# An antibody Fv against a DUF3846 domain

The binder covered a surface of β-strands and adjoining loops on a DUF3846 domain-containing protein from Flavobacteriales. Lysines and an arginine ran across this surface, mixed with exposed aromatic rings and several acidic side chains.

Target sequence: MIARVKIDGNYLETLDSEGRKIARTYCKAMLLGNSSKIVIVQDGNYIEVLDQDLKKIARKFLKIDRFLGASGDTFSVQSGNYAETYNMECKQISRNYSK

Starting Fv: VH: QVQLVQSGAEVKKPGASVKVSCKVSGYSITDDVIHWVRQAPGKGLEWMGGFDSKDGETIYAQKFQGRVTMTEDTSTDTAYMELSSLRSEDTAVYYCATLNDIVVTDSDYVPWGQGTLVTVSS VL: QSVVTQPPSVSAAPGQKVTISCSGSSSKFEDDLFSWYQQLPGTAPKLLIYDDDDRPSGIPDRFSGSKSGTSATLGITGLQTGDEADYYCGTLSRDSIYVVFGGGTKLTVL

Predicted structure:
Amino acid sequence: MIARVKIDGNYLETLDSEGRKIARTYCKAMLLGNSSKIVIVQDGNYIEVLDQDLKKIARKFLKIDRFLGASGDTFSVQSGNYAETYNMECKQISRNYSK
Amino acid sequence: QVQLVQSGAEVKKPGASVKVSCKVSGYSITDDVIHWVRQAPGKGLEWMGGFDSKDGETIYAQKFQGRVTMTEDTSTDTAYMELSSLRSEDTAVYYCATLNDIVVTDSDYVPWGQGTLVTVSS
Amino acid sequence: QSVVTQPPSVSAAPGQKVTISCSGSSSKFEDDLFSWYQQLPGTAPKLLIYDDDDRPSGIPDRFSGSKSGTSATLGITGLQTGDEADYYCGTLSRDSIYVVFGGGTKLTVL
């Protein structure tokens, strides 16, 4: 389980609840956030979902206005006037009007 | 399991139009980008264009601009490609595919439709 | 117009190694993501390599990809007769849905 994600230069690290390194990888993509299960990064107009070992689970061409957060095996983004939630395979599971 | 299932083979006369369907199963098409790629007998893959259902962005390859229309029906999770003013050189297998998106739980990571043969003959 | 160019054919004996090049025509390809597809006769293309050098879990490690500048290379070692197929490179833009395919390379295993 991911307790924390750390940026070290161009490297991304996942750490457990005891501060031990789970994984470390070279990553030029921008870290958006994480949950205890997944890490979300952005590379151009691509959103990528990584597991705790920093292995790619899915990548989607997805233009977003803002990252809203990740929880469990899902993440949420703002796109126009909508908050959209995606599962870890980058499939949309809900869409709600938000402002 | 995600699948792209295309409509059956078609035989057309020169000057007609053809509309090929691509039904997505296993999830909703509402935020997908669907591409159309054709392949004439013995020839290479030829990208025709793509449609992003999320914002309606559509890009057609210049060769097909003016003859091709790509649409989607989100209520049936079906993408369509229509090619008009058919000629014999439009005889090809037409594929739909997602191309941009990778999912490691899909059997091929990037799903393709099975292909639709369109034969244009007089 | 932005194109990628592949050799039309390559050949080698079983057990040997081949490489297939994919050369981009402009600097835009420095930022693009390269993919490789295998097409066996009568079938839809199948992904071999994505994101320049990543391999789907069902693809043997004798298939490899690399990128240098605007060019990509598919490497196949330990050639088998079942590798006889057409191979395509494709590129994805980071900013749009525009796609570029190479003309394809026919691999013959002699």

All structures and binding outcomes were predicted from modeled interfaces, not measured. Binder residues are marked HC (heavy chain) or LC (light chain) and numbered sequentially along each chain, not by an antibody scheme. Unmarked residues belong to the target. Each variant was made from the best design so far, called the parent, and compared with it.

## CDR-H3 and CDR-L3 near Y46 and N45

HC N100D, in CDR-H3, sharply decreased predicted affinity. The asparagine had hydrogen-bonded to Y46, made a backbone hydrogen bond to R59 and rested against F61. The variant could not be placed reliably, so it is only an inference that a charge was poorly tolerated beside these rings.

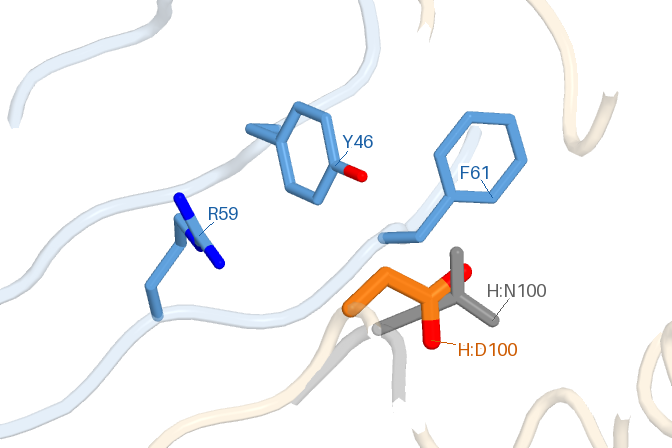
HC N100D with Y46, R59 and F61, showing the old side chain in gray, the new one in orange and target residues in blue. The close-ups each come from a single predicted structure, whose polar contacts are dashed; the text goes by what most predictions agree on, which may be fewer bonds.

With LC D95Y in CDR-L3, predicted affinity fell. The tyrosine kept the backbone hydrogen bond to N45 and added packing against G44. Elsewhere, HC Y27 lost its contact with K91 and HC T105 its hydrogen bond to E89, although neither loss clearly explained the result.

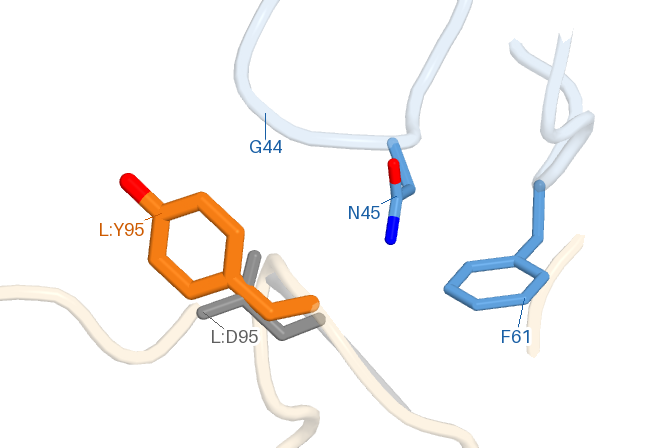
LC D95Y with target G44, N45 and F61.

## The heavy-chain loops, from K60 to K91

HC K54I in CDR-H2 and HC D101Y in CDR-H3 were together strongly disfavored by the calculation. The lysine had lain against L62, hydrogen-bonded to S79 and formed a salt bridge with E84. The aspartate had paired with K60 and bonded to the F61 backbone. No dependable binding geometry emerged. Losing complementary charges was a plausible cause, but neither edit could be blamed alone.

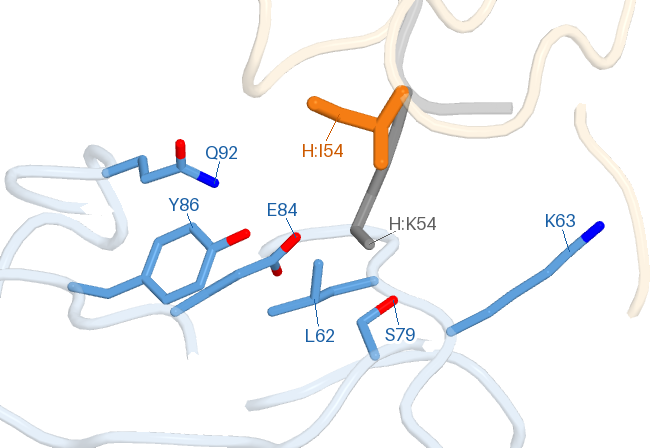
HC K54I, laid onto the parent's pose, with target L62, S79 and E84.

HC T105S, in CDR-H3, left predicted affinity about the same. Serine kept the hydrogen bond to E89 but lost threonine's packing against it, suggesting that the methyl group contributed little. The parent was kept.

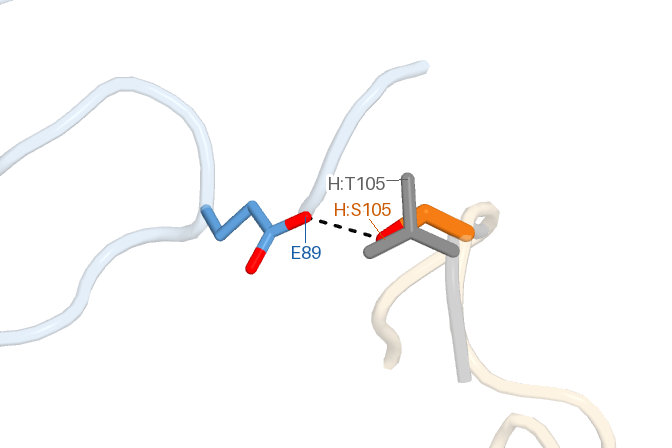
HC T105S with target E89.

Pairing HC V33I in CDR-H1 with HC S107N in CDR-H3 also made little difference to the prediction, and neither edit was retained. The longer isoleucine packed against F61, which valine had only grazed, but HC N100 lost its packing on that ring. One contact may simply have replaced another. HC position 107 had no persistent target contact before or after.

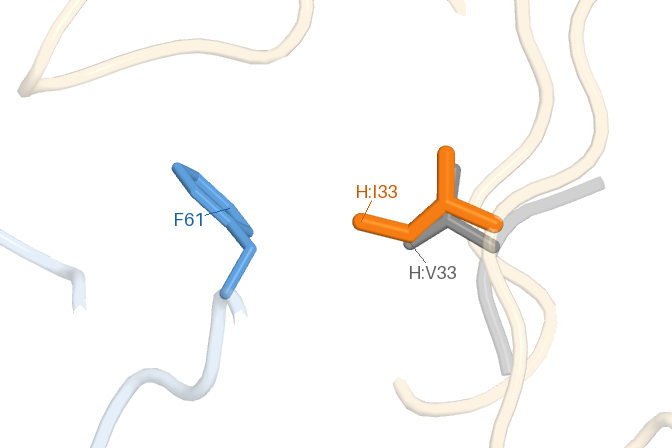
HC V33I with target F61.

HC Y27V, in CDR-H1, increased predicted affinity, and this variant became the parent. The tyrosine had leaned on K91, whereas valine made no lasting target contact. HC K54 also lost its hydrogen bond to S79. These changes did not explain the gain, but they suggested that both contacts were dispensable.

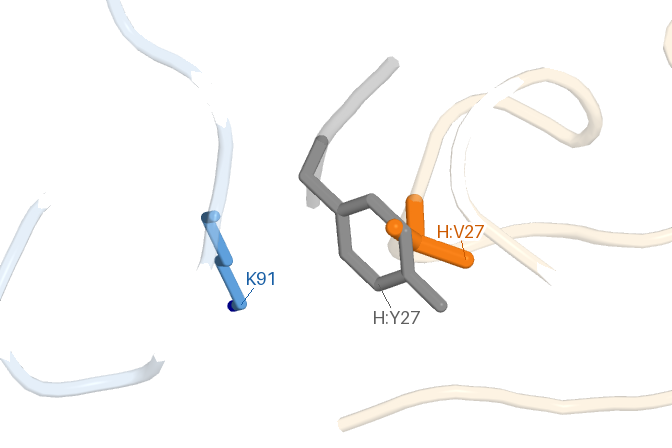
HC Y27V with target K91.

Predicted affinity fell steeply with HC K54W plus LC L92Y in CDR-L3. In the parent, HC K54 had packed against L62 and paired with E84, while LC L92 had brushed Y46 and R59. The variant found no reliable placement. Loss of the salt bridge or crowding by either large ring could have been responsible.

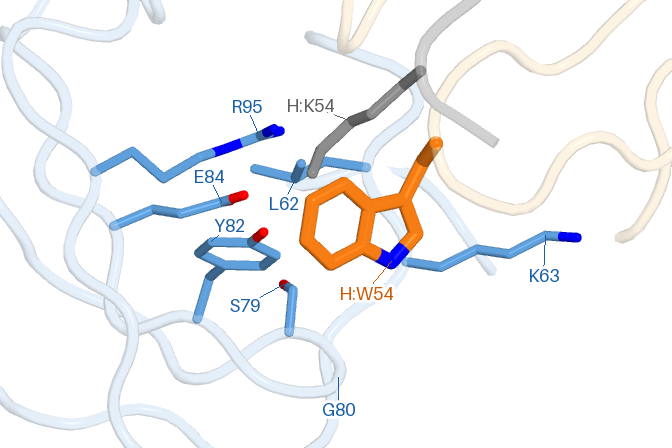
HC K54W with nearby target residues, including L62, K63 and E84.

## Along the strand from I57 to F61

The calculation disfavored HC V103P in CDR-H3 combined with LC S96T in CDR-L3. The valine had packed against E89, but proline only skimmed I57, A58 and E89. LC position 96 stayed in marginal contact with F61. New packing elsewhere, on F61, Y46 and R59, did not compensate. Proline may have suited this site poorly because its neighbors, HC I102 and HC V104, paired with the target strand through their backbones.

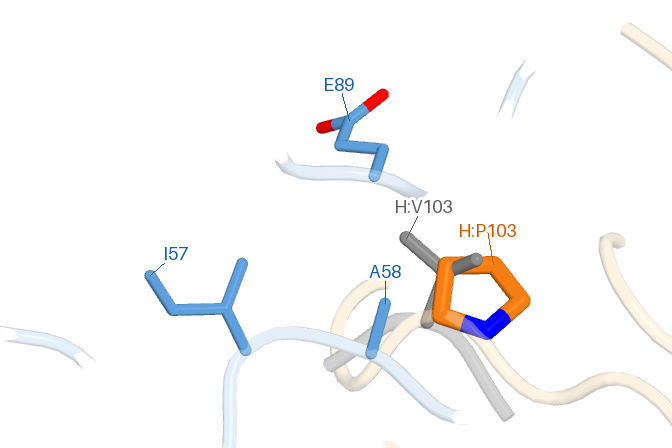
HC V103P with target I57, A58 and E89.

LC L92Q decreased predicted affinity. Glutamine hydrogen-bonded to R59, where leucine had only lightly touched Y46 and R59. HC V27 also gained packing on K91 and HC K54 a hydrogen bond to Y86, but HC D106 came close to the similarly charged E89. That repulsion, or the cost of stripping water from the amide, may have outweighed the new contacts.

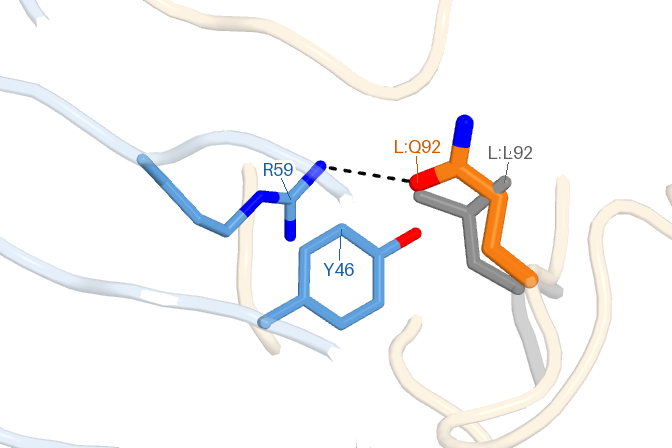
LC L92Q with target Y46 and R59.

HC D101F together with LC S93N in CDR-L3 brought a large fall in predicted affinity. Phenylalanine packed against K60 and C90 but lacked the aspartate's salt bridge to K60 and hydrogen bond to the F61 backbone. LC position 93 remained at the fringe of Y46. The binder shifted, and HC N100 lost its backbone bond to R59, HC I102 its packing on R59, and HC T105 its bond to E89. This wider loosening of CDR-H3 probably mattered, though the edits were not separated.

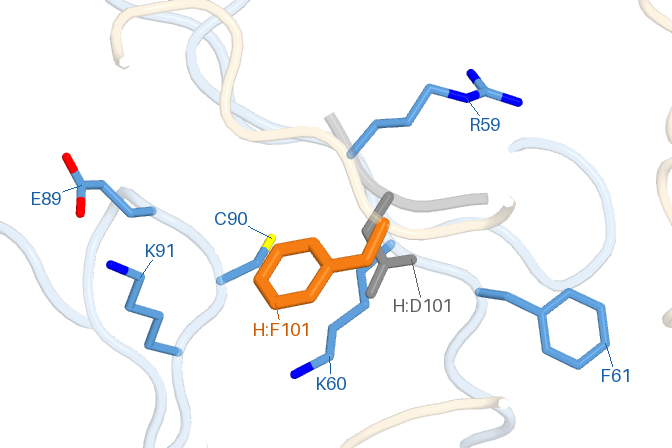
HC D101F with nearby target residues, including K60, F61 and C90.

When HC V103P was combined with LC I97P in CDR-L3, predicted affinity decreased sharply. HC P103 again gave up firm packing on E89, and HC I102 no longer packed against R59. LC P97 still lay against F61, as isoleucine had. Backbone restriction in either loop may have contributed, but neither proline was tested alone.

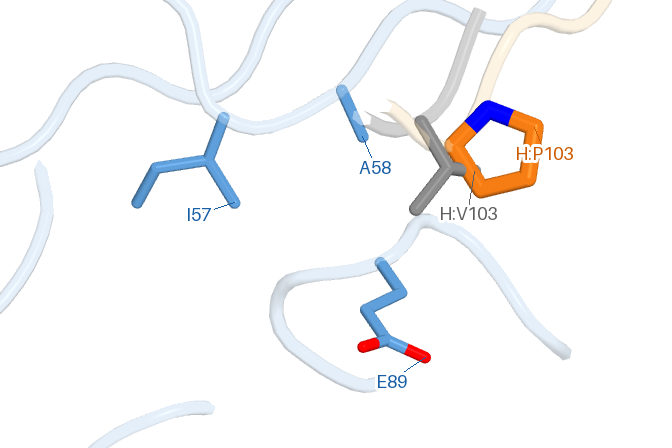
HC V103P beside target I57, A58 and E89.

HC I102Q, in CDR-H3, was disfavored by the calculation. Its backbone pairing with R59 survived, but its packing there disappeared, as did the backbone bond from HC N100 to R59. A branched hydrophobic side chain apparently fitted against the arginine better than a polar amide did.

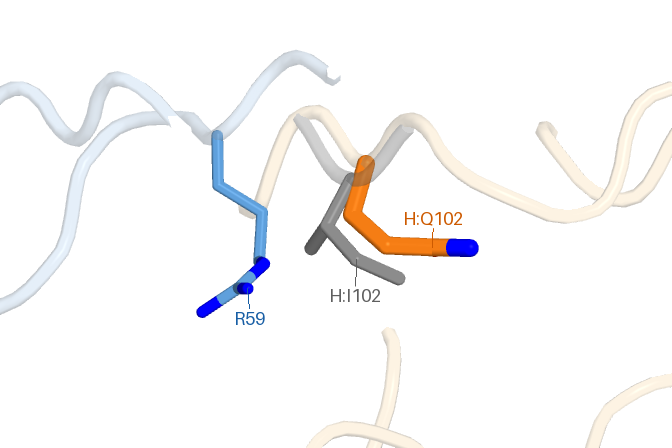
HC I102Q with target R59.

Predicted affinity also fell with HC N100L. Leucine preserved the packing on Y46 and F61 and the backbone bond to R59, but could not hydrogen-bond to Y46. A new bond from HC K54 to Y86 did not make up the difference. Together with the aspartate variant, this suggested that the site preferred a neutral, polar side chain.

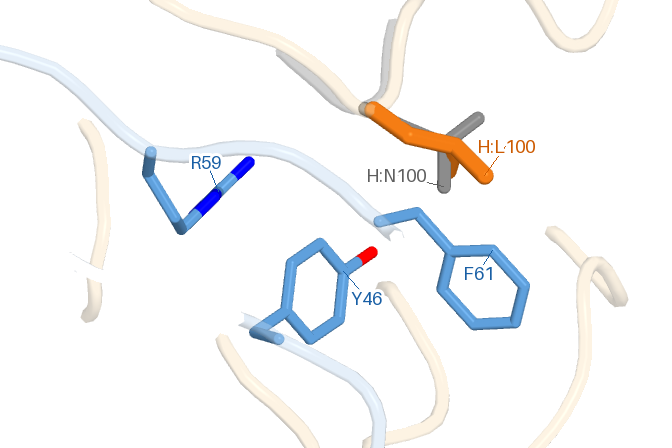
HC N100L with target Y46, R59 and F61.

The combination of HC D31E in CDR-H1 and HC I102E greatly decreased predicted affinity. HC D31 had made a backbone hydrogen bond to K60, and HC I102 had both paired with and packed against R59. No trustworthy complex was obtained, so the cause stayed uncertain. Placing an acid near the arginine was evidently not enough to secure a useful salt bridge.

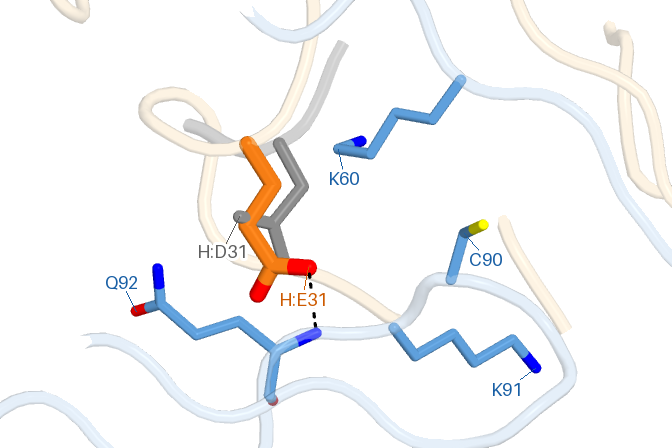
HC D31E with target K60, C90, K91 and Q92.

## The light-chain side of the interface

LC D32W, in CDR-L1, lowered predicted affinity. Neither side chain made sustained contact with the target. The hydrogen bond from HC T105 to E89 was lost, but the contacts offered no direct explanation.

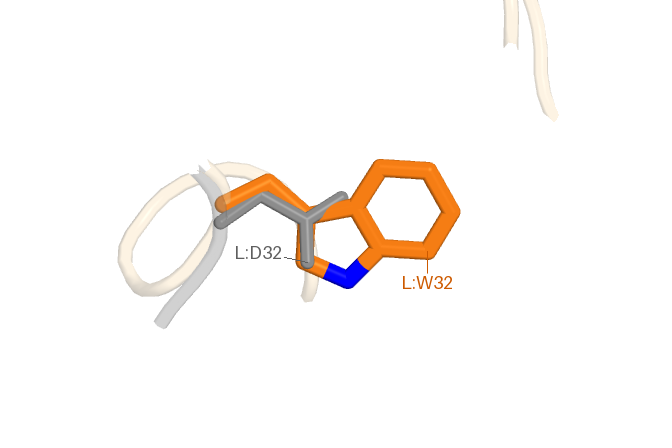
LC D32W, with no target residue close enough to be drawn.

Predicted affinity held roughly steady with LC D51K in CDR-L2 and LC R94L in CDR-L3. The aspartate had formed salt bridges with K56 and R59 while sitting near the acidic E48. Lysine reversed this arrangement, pairing with E48 and packing against the positively charged R59. LC L94 lost arginine's salt bridge to D43 but kept the packing there and the backbone pairing with N45. Gains and losses, including changes in heavy-chain hydrogen bonds, may have cancelled. The parent was unchanged.

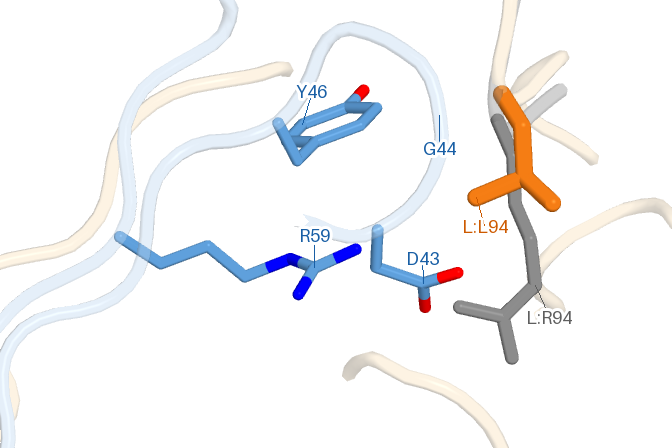
LC R94L with target D43, G44, Y46 and R59.

## Around K60, F61, K63 and the G44 loop

With HC D52Y in CDR-H2 and LC D95T, predicted affinity rose greatly, and both edits were carried forward. HC D52 had scarcely reached F61 and K63, whereas tyrosine packed against both and hydrogen-bonded to the K63 backbone. LC T95 kept the backbone bond to N45. HC D31 gained packing on K60 and a hydrogen bond to Y86, and HC V33 settled against F61. The contacts suggested that tyrosine filled underused space, but no variant isolated either edit's share.

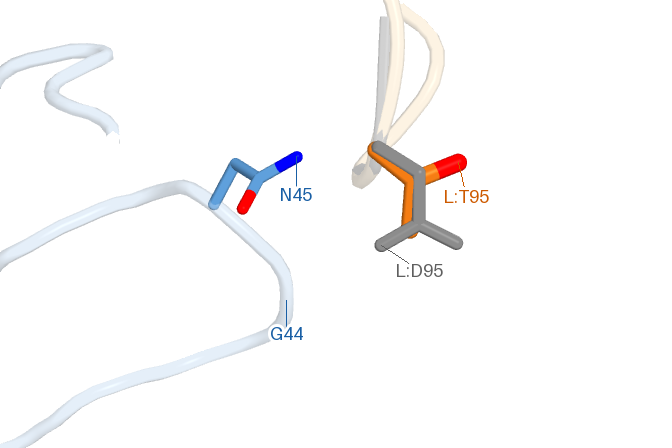
LC D95T with target G44 and N45.

On this new parent, HC D101Y with LC T95W left predicted affinity essentially unchanged and was not retained. Tyrosine still packed against K60, but exchanged the salt bridge and the F61 backbone bond for a bond to the E89 backbone. Tryptophan kept the N45 bond and added packing on G44. HC D31 lost its packing and backbone bond with K60, while the backbone bond of HC N100 moved from R59 to F61. The aspartate was therefore replaceable in this setting, perhaps because new contacts balanced those lost.

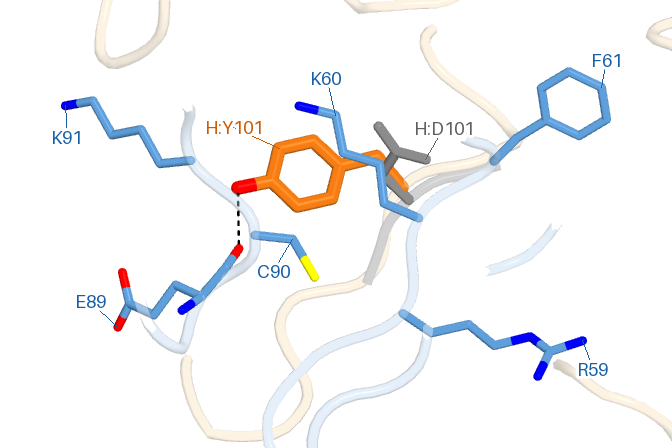
HC D101Y with nearby target residues, including K60, F61 and E89.

## The whole interface

The best design carried HC Y27V, HC D52Y and LC D95T. Its predicted affinity was far above that of the starting Fv, and its interface was modeled with confidence.

Final Fv: VH: QVQLVQSGAEVKKPGASVKVSCKVSGVSITDDVIHWVRQAPGKGLEWMGGFYSKDGETIYAQKFQGRVTMTEDTSTDTAYMELSSLRSEDTAVYYCATLNDIVVTDSDYVPWGQGTLVTVSS VL: QSVVTQPPSVSAAPGQKVTISCSGSSSKFEDDLFSWYQQLPGTAPKLLIYDDDDRPSGIPDRFSGSKSGTSATLGITGLQTGDEADYYCGTLSRTSIYVVFGGGTKLTVL

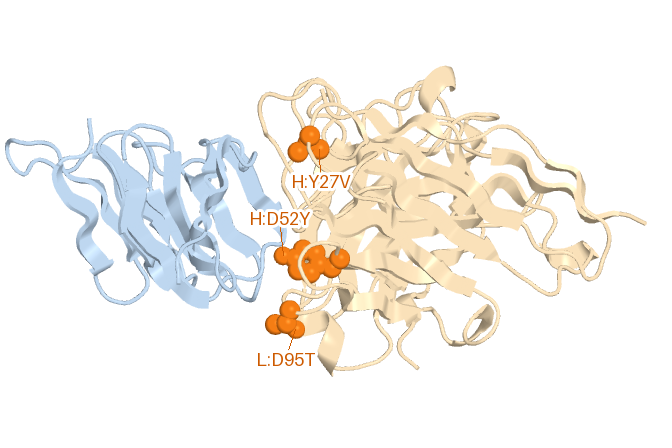
The final complex, with the target in pale blue, the binder in pale orange and side chains that differ from the start as orange spheres.

The predictions favored a CDR-H3 whose backbone paired with R59 and I57 through HC I102 and HC V104. Within that loop, they preferred a neutral amide at HC 100 for Y46 and a hydrophobic side chain at HC 102 for R59. Either threonine or serine at HC 105 supplied a hydroxyl for E89.

Around this core, the favored design matched the target's charges: HC D31, HC D32 and HC D101 faced K60, HC D55 and HC E57 faced K63, and HC K54 faced E84. The largest predicted gain came with an aromatic ring at HC 52, against F61 and K63, together with threonine at LC 95. Valine was preferred to tyrosine at HC 27, and the charges at LC 51 and LC 94 could be changed together at little predicted cost.

The calculation disfavored aspartate or leucine at HC 100, glutamine at HC 102 or LC 92, tyrosine at LC 95 and tryptophan at LC 32. Paired edits also argued, less directly, against prolines in the CDR3 loops and hydrophobic replacements for HC K54. Aromatic residues at HC 101 were risky, being tolerated only in the variant that also carried HC Y52 and LC W95.